Designing a nanobody against a DUF5655 domain-containing protein

The target is a DUF5655 domain-containing protein from unclassified Candidatus Peregrinibacteria. Its site consists mainly of a loop and a helix that mixes charged and hydrophobic side chains.

Target sequence: MILICRSILKKELNPLKDYFSMEVVIESILKAQKGLGEEIKGSPMKNSKLVKVYLTGKRCAVRVVHLLLVNKNHWIPLVLRLKKDKQVGENISIHNPAFKKLLEKNIDLVLEDLKNGDYKSLSLL

Starting nanobody: QVQLQESGGGLVQAGGSLRLSCAVSGITYSYYLMYWYRQAPGKQRELVAIIRNGGNTKYADSAKGRFTISRDNTKNTVYLQMDNLKPEDTAVYYCNAYYNLQNYWGQGTQVTVSS

Computed backbone of the complex, before any changes:
């Protein structure tokens, strides 16, 4: 199950709609499920993981970070950036202050959206 | 077990101030969102203020400029400073934590503002 939070659609997906389609989001999750993602530290809750995935897009490389709710196998996109983004895209690490700040902000937004039911569910099939 | 305990409610004259406290216990992760809600008799519970884990705040229009939410992570306590109180602020005030994908509620504290 993929949960597309309203805040992530507005702040992360829509600004990059020429590079990030739903197919790219789905592909990133399928790649992570095959063990081709990398877990990063700083998950905000029990039974969850932060998973980063690198994809090569048609025009450019893209970077996706998901929150995985392990028990339900729910995947929640958190951060979507082009590799060429100098502050975040070249260095997706909790040791990068720009990424850490963005990640913490987006986690707060996702938690609020989850609390309020402000998301759409998509099946992975 | 997660528990929330409100305190600081009472009777106050219009134009006065109160400070509400919400003590949080039974948490093992420090990442939680805190909310103040209020419910007047015969009305739906309404949001008053939010404080996020990163310290960012948001206020309902009725509270903006008069109420201040704050957080002391060393005591796991959230505060609502209410200034320039009006009779329409009379309600039961509830703290709410969103923690580990679950909502936890305190029992509420009565605030009564006399004219």
């Amino acid at each position: 199950m993929i949960l597309i939070c309203r805040s992530i659609l507005k702040k992360e997906l829509n600004p990059l709609k020429d590079y990030f389609s739903m197919e790219v989001v789905i592909e990133s999750i399928l790649k992570a499920q095959k063990g081709l993602g990398e877990e990063i530290k700083g998950s905000p809750m029990k039974n969850s993981k932060l998973v980063k995935v690198y994809l090569t897009g048609k025009r450019c490389a893209v970077r996706v970070v998901h929150l995985l709710l392990v028990n339900k196998n729910h995947w929640i996109p958190l951060v979507l950036r082009l590799k060429k983004d100098k502050q975040v895209g070249e260095n997706i690490s909790i040791h990068n202050p720009a990424f850490k700040k963005l990640l913490e902000k987006n986690i707060d937004l996702v938690l609020e959206d989850l609390k309020n039911g402000d998301y759409k569910s998509l099946s992975l099939l | 077990q997660v528990q929330l305990q409100e305190s600081g409610g009472g009777l106050v004259q219009a134009g006065g101030s109160l400070r509400l406290s919400c003590a949080v216990s039974g948490i093992t992760y420090s990442y939680y969102l805190m909310y103040w809600y209020r419910q007047a008799p015969g009305k739906q519970r309404e949001l008053v203020a939010i404080i996020r884990n990163g310290g960012n705040t948001k206020y309902a229009d009725s509270a903006k400029g008069r109420f201040t939410i704050s957080r002391d992570n060393t005591k796991n306590t959230v505060y609502l400073q209410m200034d320039n109180l009006k009779p329409e602020d009379t309600a039961v005030y509830y703290c709410n934590a969103y923690y580990n994908l679950q909502n936890y509620w305190g029992q509420g504290t009565q605030v009564t503002v006399s004219s």

All structures and outcomes here are computed, and none has been confirmed by experiment. Numbering runs sequentially along each chain, not by an antibody scheme.

At the start, the nanobody's Y29, Y31, N100 and L101 meet the target's P44 to K46 loop, while its L33, R52, G54 and Y98 lie along the helix and its Y35, N96 and N103 surround target K115. Each variant mutates the parent, the best nanobody so far, and its mutations are kept only if it becomes the new parent.

1. Do Y29W and N100L improve binding? Prediction: No, they make it worse. In CDR1, W29 keeps the tyrosine's contacts with target M45 and K46 and adds P44. In CDR3, L100 rests on target M45 but cannot make asparagine's hydrogen bond to the K46 backbone. Binder G54 also loses its bond to target D108, so the lost polar contacts may outweigh the added packing.

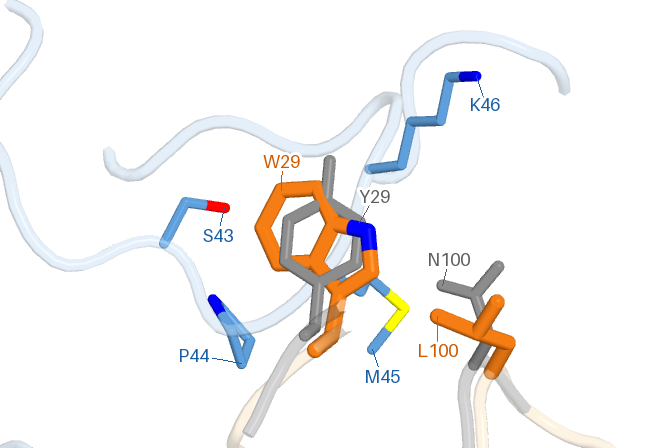
Y29W and N100L beside target S43 to K46, with old side chains gray, new ones orange and target residues blue. Throughout, dashed lines are the polar contacts of just the one model drawn; the description keeps to bonds found in a majority of the models.

2. Is binding increased, decreased or unchanged by Y29K and Y31H? Prediction: Roughly unchanged, and the parent stays. K29 only grazes the target loop, while H31, also in CDR1, holds target P44 but lets go of I107. Some of this tyrosine packing appears dispensable.

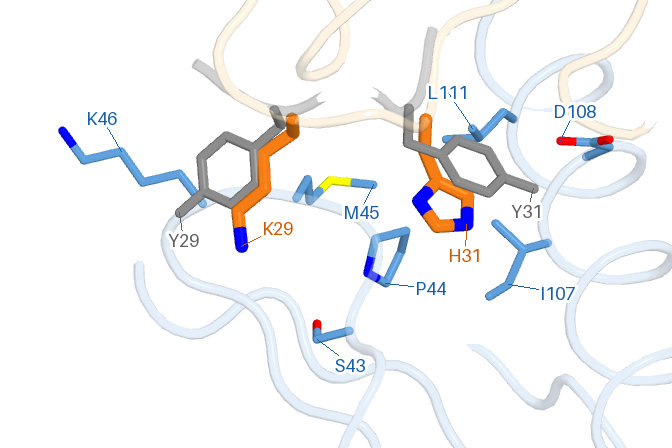
Y29K and Y31H near target P44, M45, K46 and I107.

3. Is binding lost with Y31W, L33K and Y98F? Prediction: Yes, it declines sharply. No reliable complex emerges, so the new contacts are unknown. The parent's L33, in CDR1, lies against target L111 and E112, and a charge beside that leucine may be costly, though any of the mutations could contribute.

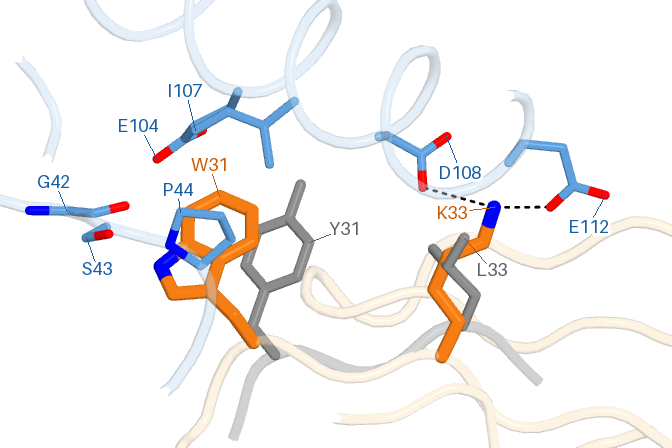
Y31W and L33K near target P44, I107, D108 and E112.

4. After L33P, I50L and L101F, does the nanobody attach better? Prediction: No, far less well, and its placement is uncertain. Proline could distort the backbone at 33, and phenylalanine may crowd the spot where L101 meets target M45 and L69. I50, in CDR2, only brushes target E112 in the parent.

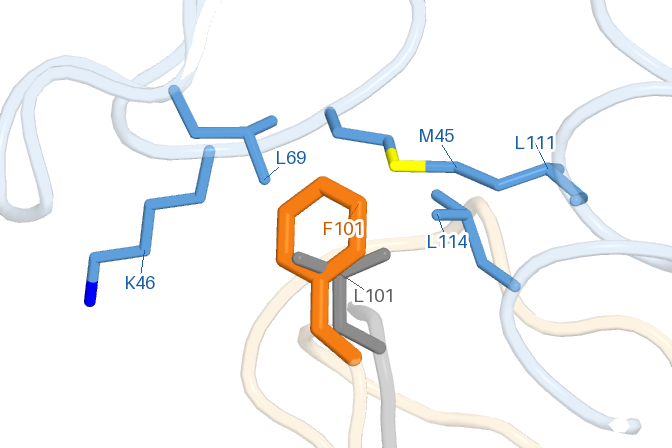
L101F near target M45, L69 and L114.

5. Do Y35Q, R52H and N103H improve binding? Prediction: Yes, and this variant becomes the parent. Q35, in CDR1, adds a hydrogen bond to target K115, while H103, in CDR3, trades its bond to that lysine for packing. In CDR2, H52 replaces arginine's salt bridge to target E112 with a hydrogen bond, and binder K58 takes over the bridge. Together these changes seem to outweigh binder N96 losing its bond to K115 and binder Y98 leaving target L111.

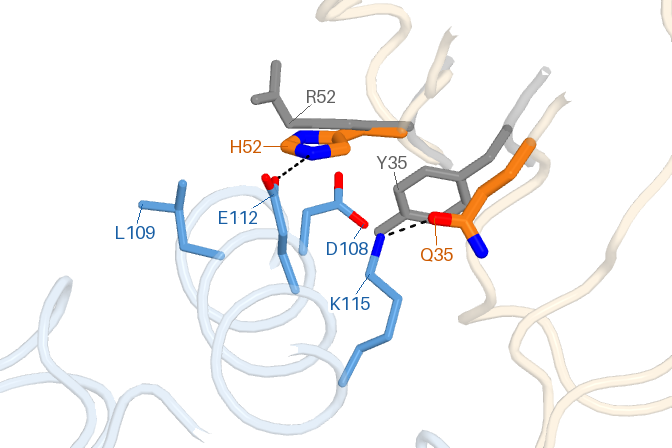
R52H and Y35Q near target D108, E112 and K115.

6. Do S30N and N53R leave binding increased, decreased or unchanged? Prediction: Increased, and both pass into the new parent. In CDR2, position 53 exchanges hydrogen bonding with target D108 for a salt bridge with E104, a natural role for a long, positive side chain on an acidic helix. Position 30 hardly reaches target P44 before or after, so arginine is the likelier cause, though it is not tested alone.

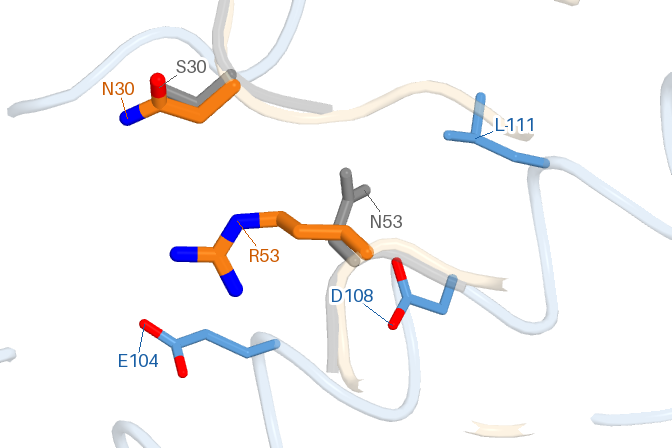
N53R and S30N with target E104, D108 and L111.

7. Is binding lost with Y31W, L33F and Y98K? Prediction: Yes, it falls steeply, leaving no trustworthy arrangement to inspect. The parent's Y31 fits against target P44, E104 and I107, and larger rings at 31 and 33 may not fit. K98 would also bring a positive charge toward target K115.

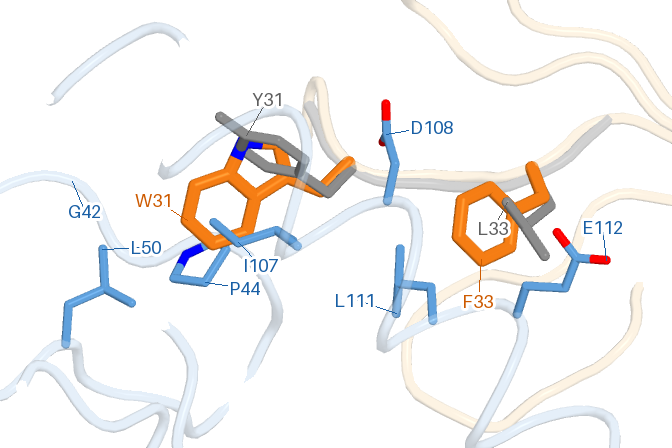
Y31W and L33F laid onto the parent's pose, near target P44, I107, L111 and E112.

8. With L33D and R53Q, would you expect better attachment? Prediction: No, it is much poorer, and the new contacts cannot be read reliably. Aspartate would put a negative charge beside target L111 and E112, while neutral glutamine cannot keep the salt bridge to E104. Both plausibly suit this acidic surface badly.

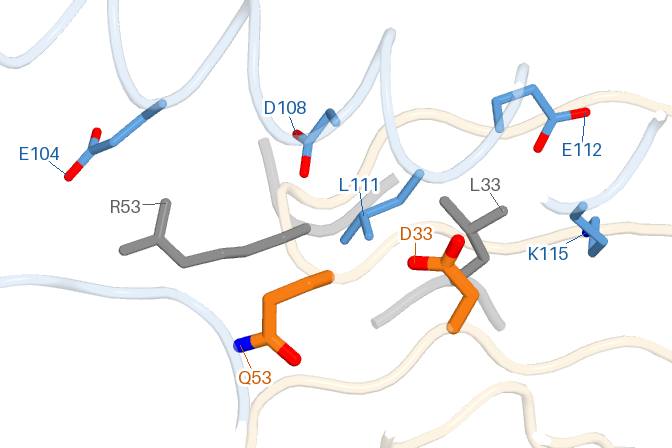
L33D and R53Q near target E104, L111 and E112.

9. Do Y29M, L33W and Y98V improve binding? Prediction: No, they make it far worse, with no dependable docking. The tyrosine rings that cover the target loop and K115 are gone, and tryptophan may be too bulky for leucine's place against the helix.

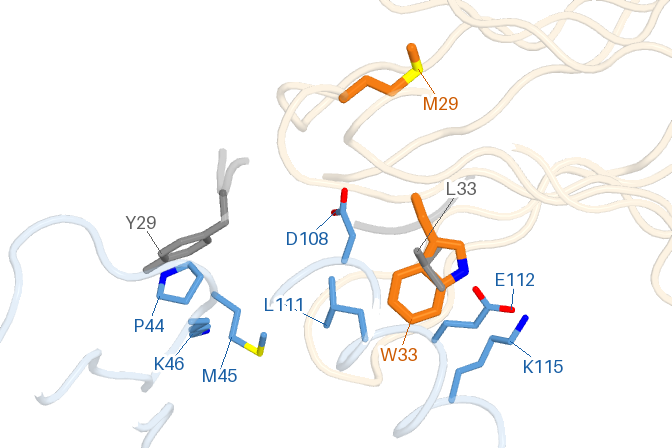
L33W and Y29M laid onto the parent's pose, near target M45, K46, L111 and E112.

10. How would you classify binding after Y31S and Y32F: increased, decreased or unchanged? Prediction: Greatly decreased. S31 touches target P44 and hydrogen-bonds to its backbone but no longer reaches E104 or I107. Position 32 stays marginal to target L111. The missing ring at 31 is the likelier cause, and even a new salt bridge from binder R53 to target D108 does not compensate.

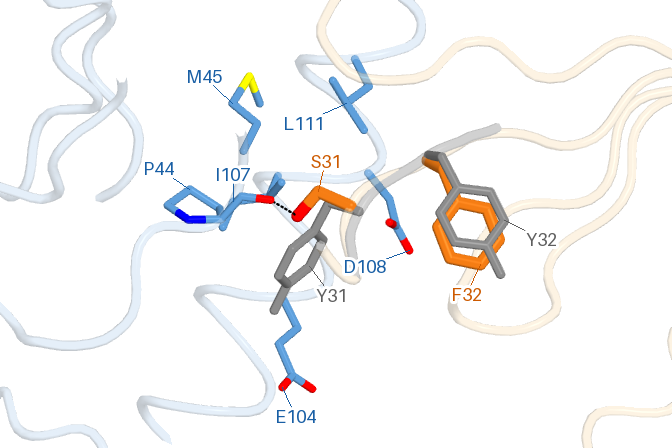
Y31S and Y32F near target P44, E104, I107 and L111.

11. Is binding lost with Q35Y, H52R and N100D? Prediction: Yes, it declines greatly, and the geometry is unresolved. The reversions remove Q35 and H52, the parent's hydrogen-bond partners for target K115 and E112. Aspartate at 100 adds charge and lacks the amide donor that may bond to the target's K46 backbone.

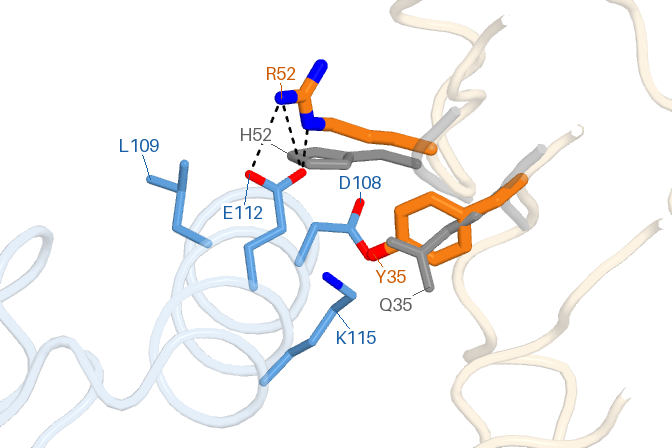
H52R and Q35Y near target D108, E112 and K115.

12. After G54D, Y98F and H103N, does the nanobody attach better? Prediction: No, less well. D54 keeps the backbone bond to target D108 and gains a salt bridge with K105, but its charge sits near D108, which may repel it. F98 extends its packing to target L111 and L114. Binder N103 and N96 regain hydrogen bonds to target K115 as Q35 loses its own, so the cause is hard to assign.

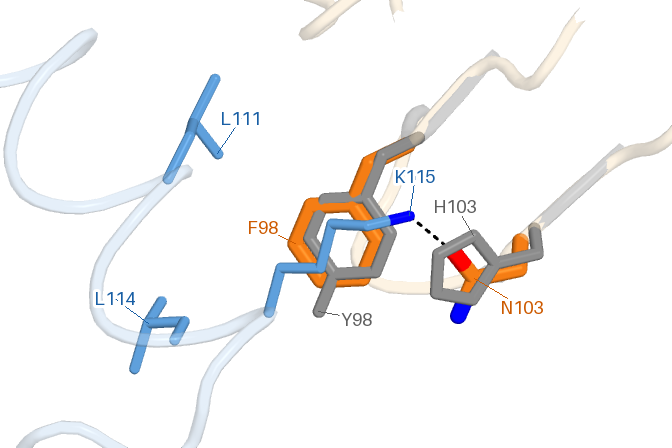
Y98F and H103N near target L111, L114 and K115.

13. Do Y29G, Y31K and N100Y improve binding? Prediction: No, they make it far worse, and no convincing complex forms. All three positions face the target loop in the parent. Removing both CDR1 rings along with the amide that bonds to K46 probably takes too much from that patch.

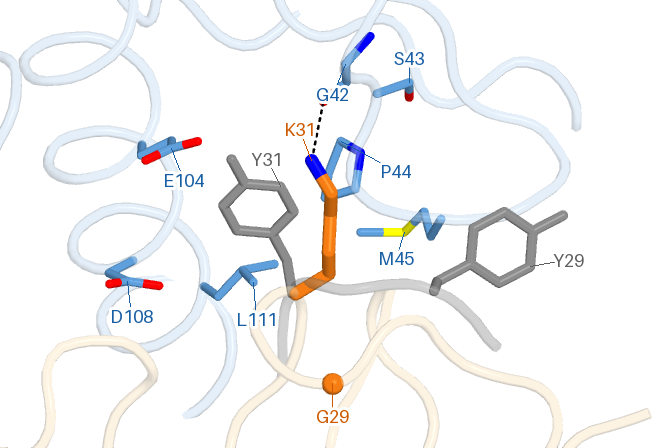
Y31K and Y29G near target S43, P44, M45 and E104.

14. Is binding increased, decreased or unchanged by H52Y and R53H? Prediction: Sharply decreased. Y52 still rests on target D108 and bonds to E112, but binder K58 no longer packs against E112. H53 makes a backbone bond to D108 in place of the salt bridge to target E104. Histidine, shorter and mostly neutral, seems a poor substitute for this arginine, though Y52 may share the blame.

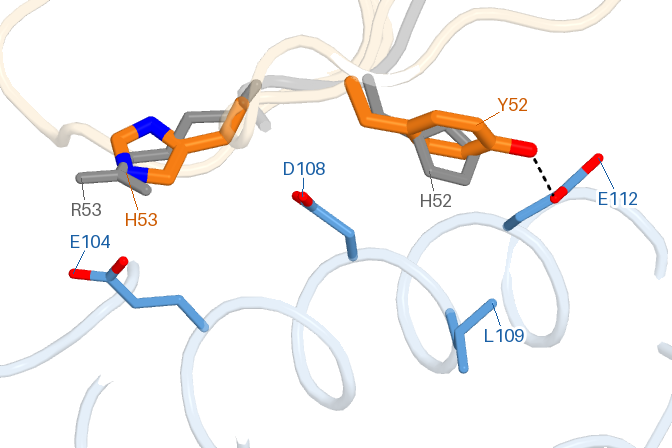
H52Y and R53H near target E104, D108 and E112.

15. Is binding lost with N30R, K58R and Y98W? Prediction: Yes, it declines. R30 remains peripheral and R58 preserves the salt bridge to target E112. W98 keeps target K115 while adding packing on L111 and a hydrogen bond to its backbone. These contacts do not explain the decline.

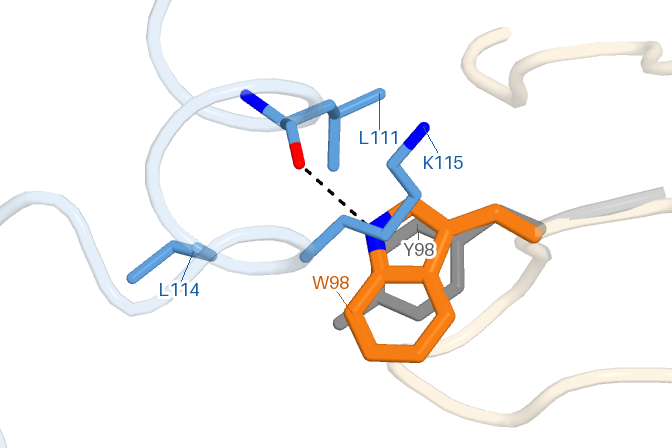
Y98W near target L111, L114 and K115.

16. Can you say whether Y31V, Q35E and G54N make the nanobody attach better? Prediction: No, it attaches much less well, in no well-defined position. Glutamate could in principle pair with target K115, but valine lacks tyrosine's reach across P44, E104 and I107, and a side chain at 54 may crowd target D108.

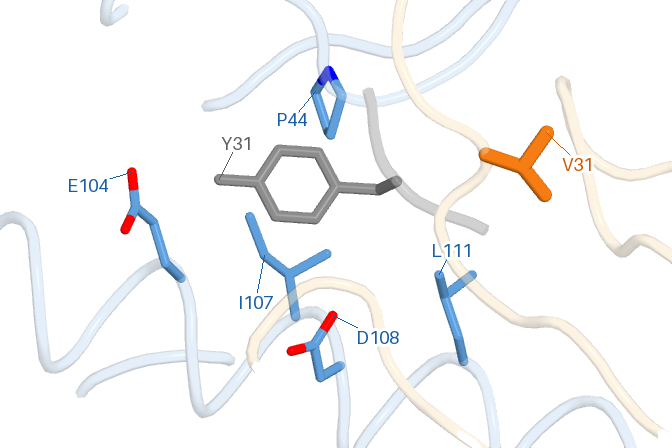
Y31V laid onto the parent's pose, near target P44, E104 and I107.

17. Do Y29L, Y31L and R53K improve binding? Prediction: No, they make it far worse, and the new contacts are uncertain. Leucine is hydrophobic but offers the target loop no flat ring, and lysine keeps the charge without arginine's reach toward target E104. Shape may matter here as much as chemical class.

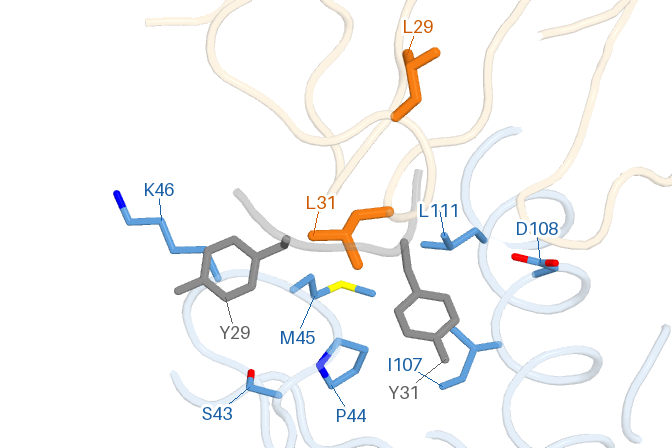
Y31L and Y29L laid onto the parent's pose, near target P44, M45, K46 and I107.

The best design overall is variant 6, carrying S30N, Y35Q, R52H, N53R and N103H. It is predicted to bind far better than the start, with a confidently modelled interface.

Final nanobody: QVQLQESGGGLVQAGGSLRLSCAVSGITYNYYLMQWYRQAPGKQRELVAIIHRGGNTKYADSAKGRFTISRDNTKNTVYLQMDNLKPEDTAVYYCNAYYNLQHYWGQGTQVTVSS

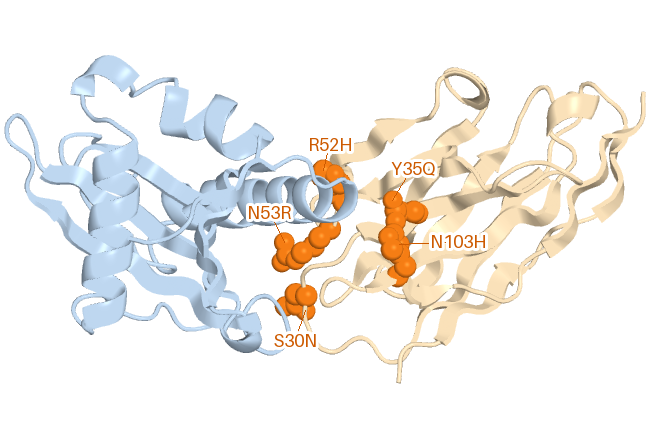
The final complex, with the target pale blue, the nanobody pale orange and side chains that differ from the start as orange spheres.

What, then, does this target want? Along its acidic helix, the predictions favor positive or hydrogen-bonding partners: binder R53 for target E104, H52 and K58 for E112, and glycine at 54, whose backbone meets D108. Around target K115, they favor an amide at binder position 35, with Y98 and H103 packing alongside.

For the hydrophobic surface and loop, they favor leucine at binder positions 33 and 101, a single aromatic ring at 31 and asparagine at 100. Tyrosine at 29 covers the loop, although lysine is tolerated in one variant. They disfavor replacing L33, losing the ring at 31, giving up R53 or adding negative charge near the acidic residues, and extra contacts alone promise no gain. Because every variant combines mutations, each preference remains an inference.